# An antibody Fv against a bacterial DUF2283 protein

The surface this antibody Fv covers on its target, a bacterial DUF2283 domain-containing protein, is a set of strands flanked by a proline-rich loop and a loop with exposed aliphatic side chains. All structures and binding effects described here are predictions, and none has been measured.

Target sequence: MYPENSKTNVVINYDKKNDILYVSFGPPRPSYSVAEIDDVFIMKDIVTQEYSGLKILDFLERLNDGSLRDLNLPFCFDFEELEREFKRNCNCNSNN

Starting Fv: VH: QVQLVQSGAEVKKPGASVKVSCKASGYTITDHPMSWVRQAPGQGLEWMGVIINPDNTLYAQKLQGRVTMTTDTSTSTAYMELRSLRSDDTAVYYCARLNEYGLDVWGQGTTVTVSS VL: DIQMTQSPSSLSASVGDRVTITCRASEDVFYWLSWYQQKPGKAPKLLIYAADELETGVPSRFSGSGSGTDFTLTISSLQPEDFATYYCQQWFDLTTFGQGTKLEIK

This is the structural model for those sequences.
């Protein structure tokens, strides 16, 4: 089962130390990884079995090279909007 | 009202198997995932796996290949079978119900002793 | 796997003391962290869920705080029946338990 409106309820949390972006579809929920596509882990809610989010390794590298937009997820997801939301919420450029 | 009642203590030799039962009452067993947790003497809690539903089970990586967890919905009973037992499998084995917030109901525990 | 590290591993305290036990996650678990109390010879008992929510029937001297990677269980005024081992558990990515904190009453 794929989320119908995953992009409208996205909660983002960035682990700067490890360069990992956590994407939650709605509030964070007890989850586990069901698949890995190019260091992007697809998460499901343990209880409901609905897709619950993404765990994106090496996020800044992939933001810079645009490779996230090439991912073939089992559901529709707007990476352009994710990248815009991340840039709006993060002062991640050390020299502007 | 919600209860999990486990089968009695077991003494086994190395190489044998053990199957622990966990009978649920006060709720429909398939409405909540069922986790299994073990605790060696004097040690902490070790998660073994979770039965999400009868067709979907996740196991701790260190136990893959040796453990099977099943549910019999007609008797409201969950089972955990651990094969090829070793002395370090001596532990108390618990079943515990997972709700959205954690393991809210626990069985009384089943002691399994593996000795030569 | 997300590692959960508790501090301290053990402590002794007197009745009436304020006690804090910490739990640190190797990765962000948001607020999906539970605390359990286990008395010798007994099954664990859920105390706190979602980092700071008190389970029904748990005395109000217990409280939880934190989010992300750093969590604290606090007992505001230690009672003799609080002698136990305390465990944290994350449910954000599968699950792992902390190694436990043994609390002894002087």
């Amino acid at each position: 089962m794929y989320p119908e409106n995953s992009k409208t309820n996205v909660v983002i949390n960035y682990d700067k130390k490890n360069d990992i972006l956590y994407v939650s579809f709605g509030p964070p929920r007890p989850s586990y990884s069901v698949a890995e596509i190019d260091d992007v882990f697809i998460m499901k809610d343990i209880v409901t079995q609905e897709y619950s989010g993404l765990k994106i390794l090496d996020f800044l590298e992939r933001l810079n090279d645009g490779s996230l937009r090439d991912l073939n997820l089992p559901f529709c997801f707007d990476f352009e909007e994710l990248e815009r939301e991340f840039k709006r919420n993060c002062n991640c450029n050390s020299n502007n | 009202q919600v209860q999990l009642v486990q089968s009695g203590a077991e003494v086994k030799k190395p190489g044998a198997s053990v199957k622990v039962s966990c009978k649920a009452s006060g709720y429909t067993i398939t409405d909540h995932p069922m986790s299994w947790v073990r605790q060696a003497p004097g040690q902490g809690l070790e998660w073994m796996g979770v039965i999400i539903n009868p067709d979907n089970t996740l196991y701790a990586q260190k136990l893959q290949g040796r453990v099977t967890m099943t549910t019999d919905t007609s008797t409201s009973t969950a089972y955990m079978e651990l094969r090829s037992l070793r002395s370090d499998d001596t532990a108390v084995y618990y079943c515990a119900r997972l709700n959205e917030y954690g393991l809210d109901v626990w069985g009384q525990g089943t002691t399994v002793t593996v000795s030569s | 796997d997300i590692q959960m590290t508790q501090s301290p591993s053990s402590l002794s305290a007197s009745v009436g003391d304020r006690v804090t036990i910490t739990c640190r996650a190797s990765e962000d678990v948001f607020y999906w962290l539970s605390w359990y109390q286990q008395k010798p010879g007994k099954a664990p008992k859920l105390l706190i869920y979602a980092a700071d929510e008190l389970e029904t029937g748990v005395p109000s001297r217990f409280s939880g705080s934190g989010s992300g990677t750093d969590f604290t269980l606090t007992i505001s005024s230690l009672q003799p029946e609080d002698f136990a081992t305390y465990y944290c558990q994350q449910w954000f990515d599968l699950t792992t338990f902390g190694q436990g904190t043994k609390l002894e009453i002087k």

Numbering is sequential along each chain. At the start, VL CDR-L1 lies over target N13, Y22 and P28–P30, while CDR-L3 pairs its backbone with target S31 and reaches M43 and K55. VH meets target Y32, I46, V47 and Q49. Each trial makes one substitution in the baseline, the best design so far.

## 1. VH L98→Y

The calculation favors L98→Y in CDR-H3. Leucine rests against target I46, whereas tyrosine lies against neighboring V47. VL E27 also gains contact with target I20, though VL W91 loses its hold on target P30, S31 and I46. The longer side chain may fit this hydrophobic loop better, but so much shifts that the cause is uncertain. Y98 enters the baseline.

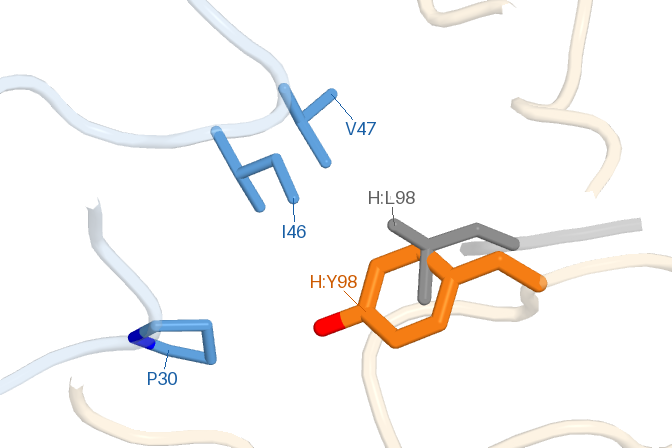
VH L98→Y beside target P30, I46 and V47, with the old side chain gray, the new one orange and target residues blue. Throughout, dashed lines are the polar contacts of just the one model drawn; some don't hold up in repeat predictions, and the text doesn't count them.

## 2. VH L58→Y

L58→Y, in CDR-H2, is strongly disfavored. Both side chains touch target Y32, but with tyrosine the surroundings rearrange: VH P33 meets target I46 and V47, VH N56 hydrogen-bonds to target Y32, and VH Y98 leaves target V47. The bulkier ring may disturb how VH sits. L58 stays.

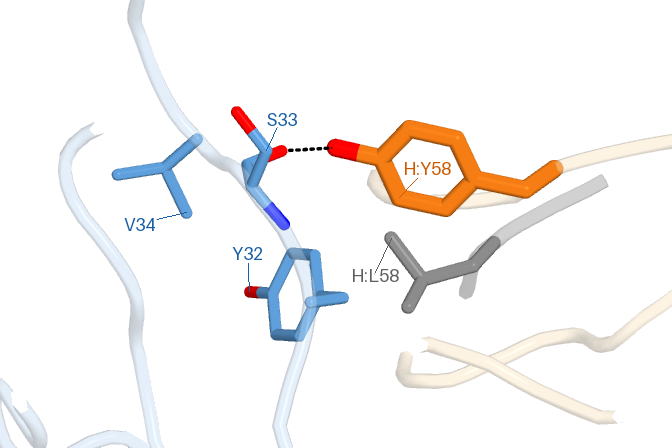
VH L58→Y with target Y32, S33 and V34.

## 3. VL F30→L

The calculation disfavors F30→L in CDR-L1. Phenylalanine spans target N13, Y22 and P28. Leucine keeps N13 and P28 but misses Y22, and VL W32 loses its hydrogen bond to the target P28 backbone. A broad, flat ring seems to cover this patch better than a branched chain.

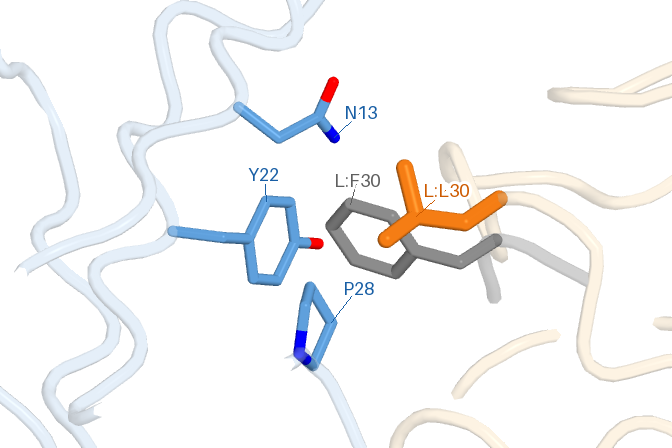
VL F30→L with target N13, Y22 and P28.

## 4. VL F92→N

F92→N in CDR-L3 is disfavored. In the baseline, the ring lies against target Y22 and P28 while the residue's backbone hydrogen-bonds to that of target S31. Asparagine only grazes target Y22, S31 and M43. New hydrogen bonds, from VL D28 to target N13 and VL W91 to target S31, apparently cannot make up the loss.

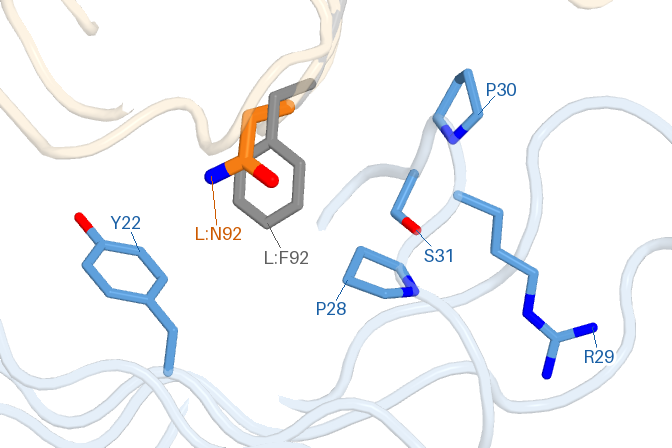
VL F92→N with target Y22 and P28–S31.

## 5. VH I52→L

With I52→L in CDR-H2, the calculation sees little difference. Leucine meets target I46 just as isoleucine does in the baseline, and VH N56 picks up a hydrogen bond to target Q49. Either aliphatic shape appears to serve this hydrophobic contact. The baseline keeps I52.

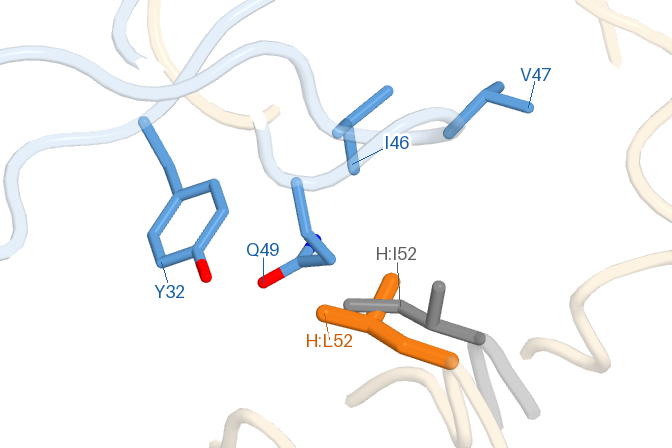
VH I52→L with target Y32, I46, V47 and Q49.

## 6. VL F30→V

F30→V is heavily disfavored by the calculation. Valine makes no lasting contact where the ring covers target N13, Y22 and P28, and VL F92 loses its backbone bond to target S31. Hydrophobicity alone is evidently insufficient here, probably because the side chain must also reach across the patch.

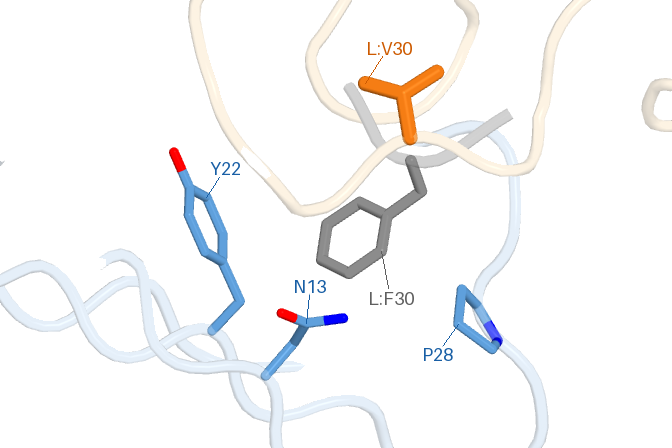
VL F30→V with target N13, Y22 and P28.

## 7. VL F92→L

The calculation strongly disfavors F92→L. Leucine still touches target Y22 but gives up P28 and the backbone bond to S31, while VL Y31 moves against target P28. The phenyl ring may help hold CDR-L3 in position for backbone pairing. The contacts do not explain why leucine fares worse than asparagine.

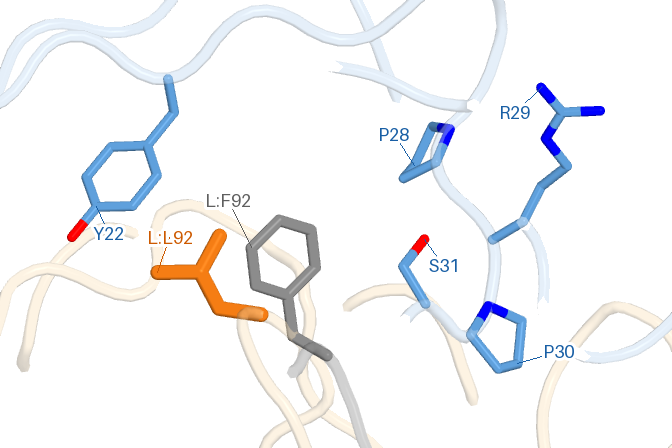
VL F92→L with target Y22 and P28–S31.

## 8. VL D93→N

D93→N, in CDR-L3, is disfavored by a wide margin. Aspartate sits against target M43 and forms a salt bridge with target K55. Asparagine, similar in shape but neutral, loses the bridge and only brushes target S31–S33 and M43. VL F30 also slips off target Y22, and VH Y98 off target V47, suggesting that the charge pair helps seat the whole Fv.

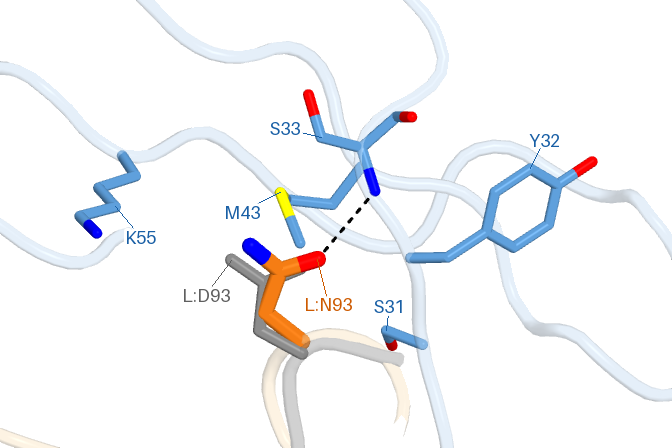
VL D93→N with target S31–S33, M43 and K55.

## 9. VL F30→T

The calculation disfavors F30→T as well. Threonine retains target P28 but not N13 or Y22. Every replacement tried here loses target Y22, which points to a need for the aromatic ring. Size cannot explain the full order, since threonine does less harm than the similarly sized valine.

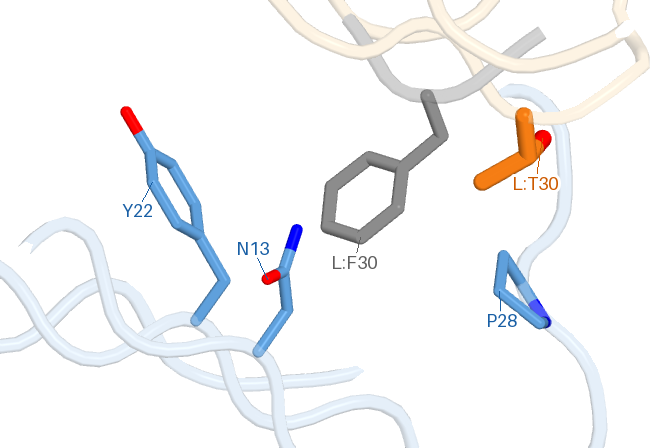
VL F30→T with target N13, Y22 and P28.

## 10. VH L58→H

L58→H is disfavored, though less than tyrosine was. Histidine keeps the contact with target Y32, and the only loss is the distant one between VL E27 and target I20, so the contacts explain little. Both results suggest that an aliphatic side chain suits this spot better than a ring bearing polar atoms.

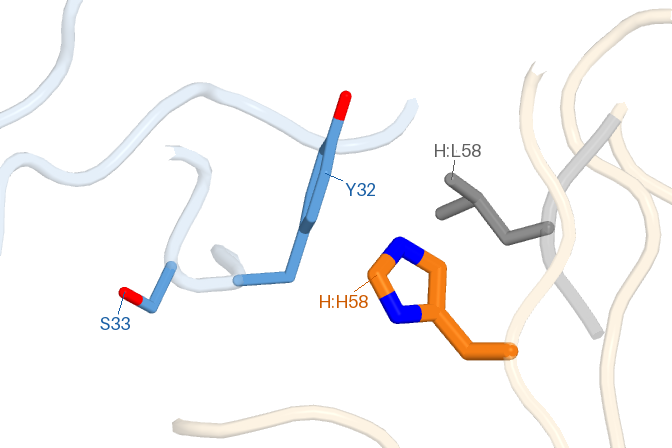
VH L58→H with target Y32 and S33.

## 11. VL D93→V

The calculation comes out against D93→V. Valine preserves the contact with target M43 but cannot form the salt bridge to K55. Both neutral replacements are disfavored, so the charge probably matters. Keeping M43 may be why valine costs less than asparagine.

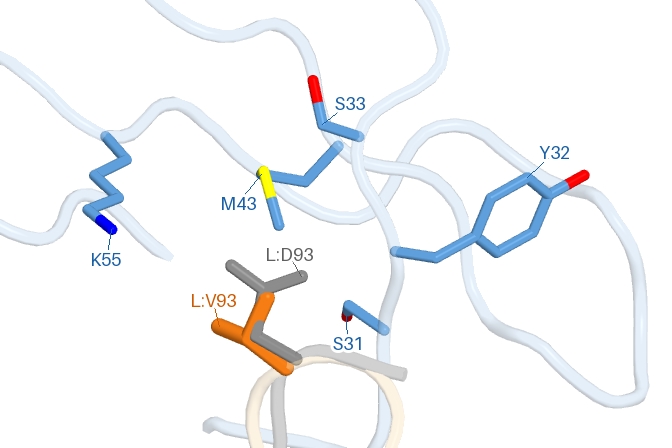
VL D93→V with target S31–S33, M43 and K55.

## 12. VL F92→P

F92→P is sharply disfavored. Proline has no stable contact in place of those with target Y22, P28 and S31. It also lacks an amide hydrogen and restricts the backbone, a poor match for a strand-pairing segment. The disruption spreads: VL E27 loses its salt bridge to target K55, and VH Y98 leaves target V47.

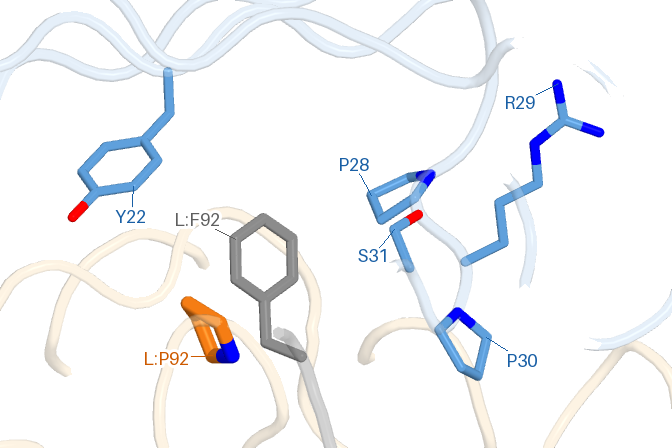
VL F92→P with target Y22 and P28–S31.

## 13. VH Y98→R

Y98→R is neither favored nor disfavored by the calculation. Arginine gives up tyrosine's contact with target V47 and only skims P30 and I46, while VH N56 gains a hydrogen bond to target Q49. An aromatic ring therefore seems optional here, and the contacts leave it unclear why arginine does as well. Y98 remains in the baseline.

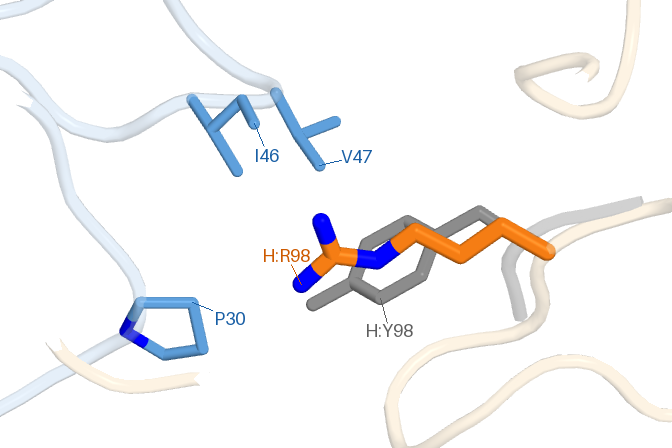
VH Y98→R with target P30, I46 and V47.

## 14. VH I52→N

The calculation disfavors I52→N. Asparagine trades the nonpolar contact with target I46 for a hydrogen bond to that residue's backbone. Contacts also appear elsewhere, including VH P33 with target V47, without rescuing the design. Given that leucine is tolerated, hydrophobic cover of I46 seems worth more than the polar bond.

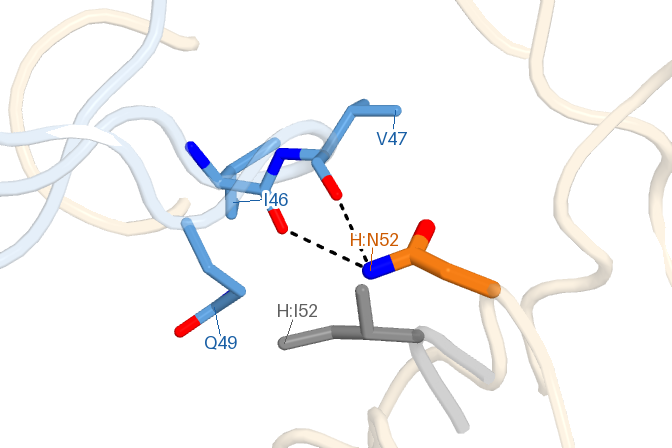
VH I52→N with target I46, V47 and Q49.

## 15. VH E100→Y

E100→Y in CDR-H3 is favored by the calculation. Glutamate scarcely reaches target P30, whereas tyrosine lies against P30, D45 and V47 and hydrogen-bonds to D45, with no contacts changing elsewhere. The ring probably helps by bridging the two target loops, and removing a negative charge near target D45 may help too. Y100 joins Y98 in the baseline.

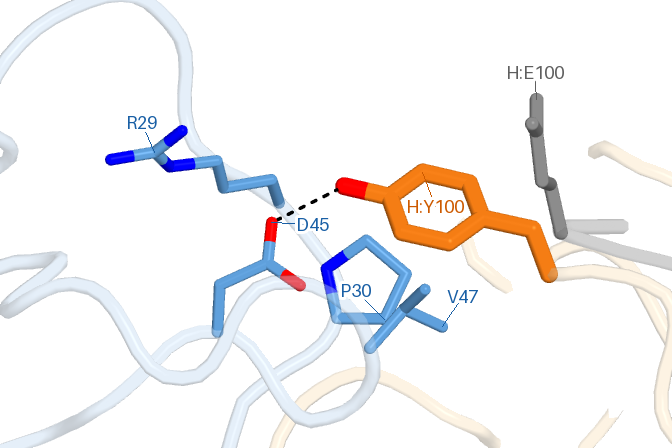
VH E100→Y with target R29, P30, D45 and V47.

## 16. VH N56→L

N56→L in CDR-H2 leaves the calculated outcome essentially unchanged. Asparagine makes only glancing contact with target Q49, and leucine settles against it. Nonpolar contact with a flexible, polar glutamine probably offers little. The baseline keeps N56.

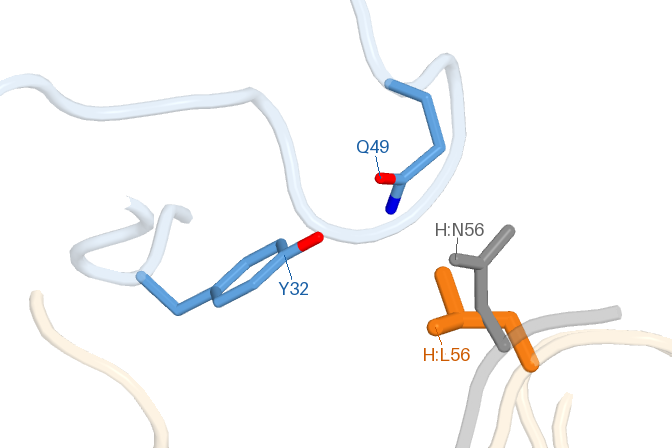
VH N56→L with target Y32 and Q49.

## The resulting design

The best design carries VH L98→Y + E100→Y and is strongly favored over the start by the calculation. Its interface is predicted with moderate confidence.

Final Fv: VH: QVQLVQSGAEVKKPGASVKVSCKASGYTITDHPMSWVRQAPGQGLEWMGVIINPDNTLYAQKLQGRVTMTTDTSTSTAYMELRSLRSDDTAVYYCARYNYYGLDVWGQGTTVTVSS VL: DIQMTQSPSSLSASVGDRVTITCRASEDVFYWLSWYQQKPGKAPKLLIYAADELETGVPSRFSGSGSGTDFTLTISSLQPEDFATYYCQQWFDLTTFGQGTKLEIK

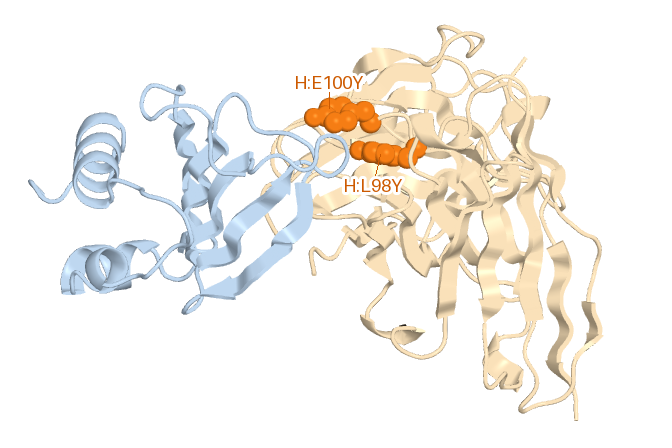
The whole final complex, with the target pale blue, the Fv pale orange and the side chains that differ from the start as orange spheres.

## What the target wants from a binder

The predictions favor phenylalanine at VL 30 and 92, covering target Y22 and P28, and aspartate at VL 93, pairing with target K55. The backbones of VL F92 and L94 bond to target S31. VL E27, against target Y22 and K55, and VL W32, along the proline-rich loop, complete this side of the modelled interface, though neither was varied.

On VH, the predictions favor tyrosine at 100 to span target P30, D45 and V47. Position 98 does better with tyrosine than leucine, and arginine is comparable to tyrosine. Target I46 and Y32 are best met by aliphatic side chains: isoleucine or leucine at VH 52 and leucine at VH 58. VH 56 accepts asparagine or leucine.

The changes predicted to weaken binding are smaller, nonaromatic residues at VL 30 or 92, loss of the charge at VL 93, asparagine at VH 52, and tyrosine or histidine at VH 58. Several disfavored designs gain hydrogen bonds, so a new bond is a poor reason to give up an aromatic contact or the salt bridge.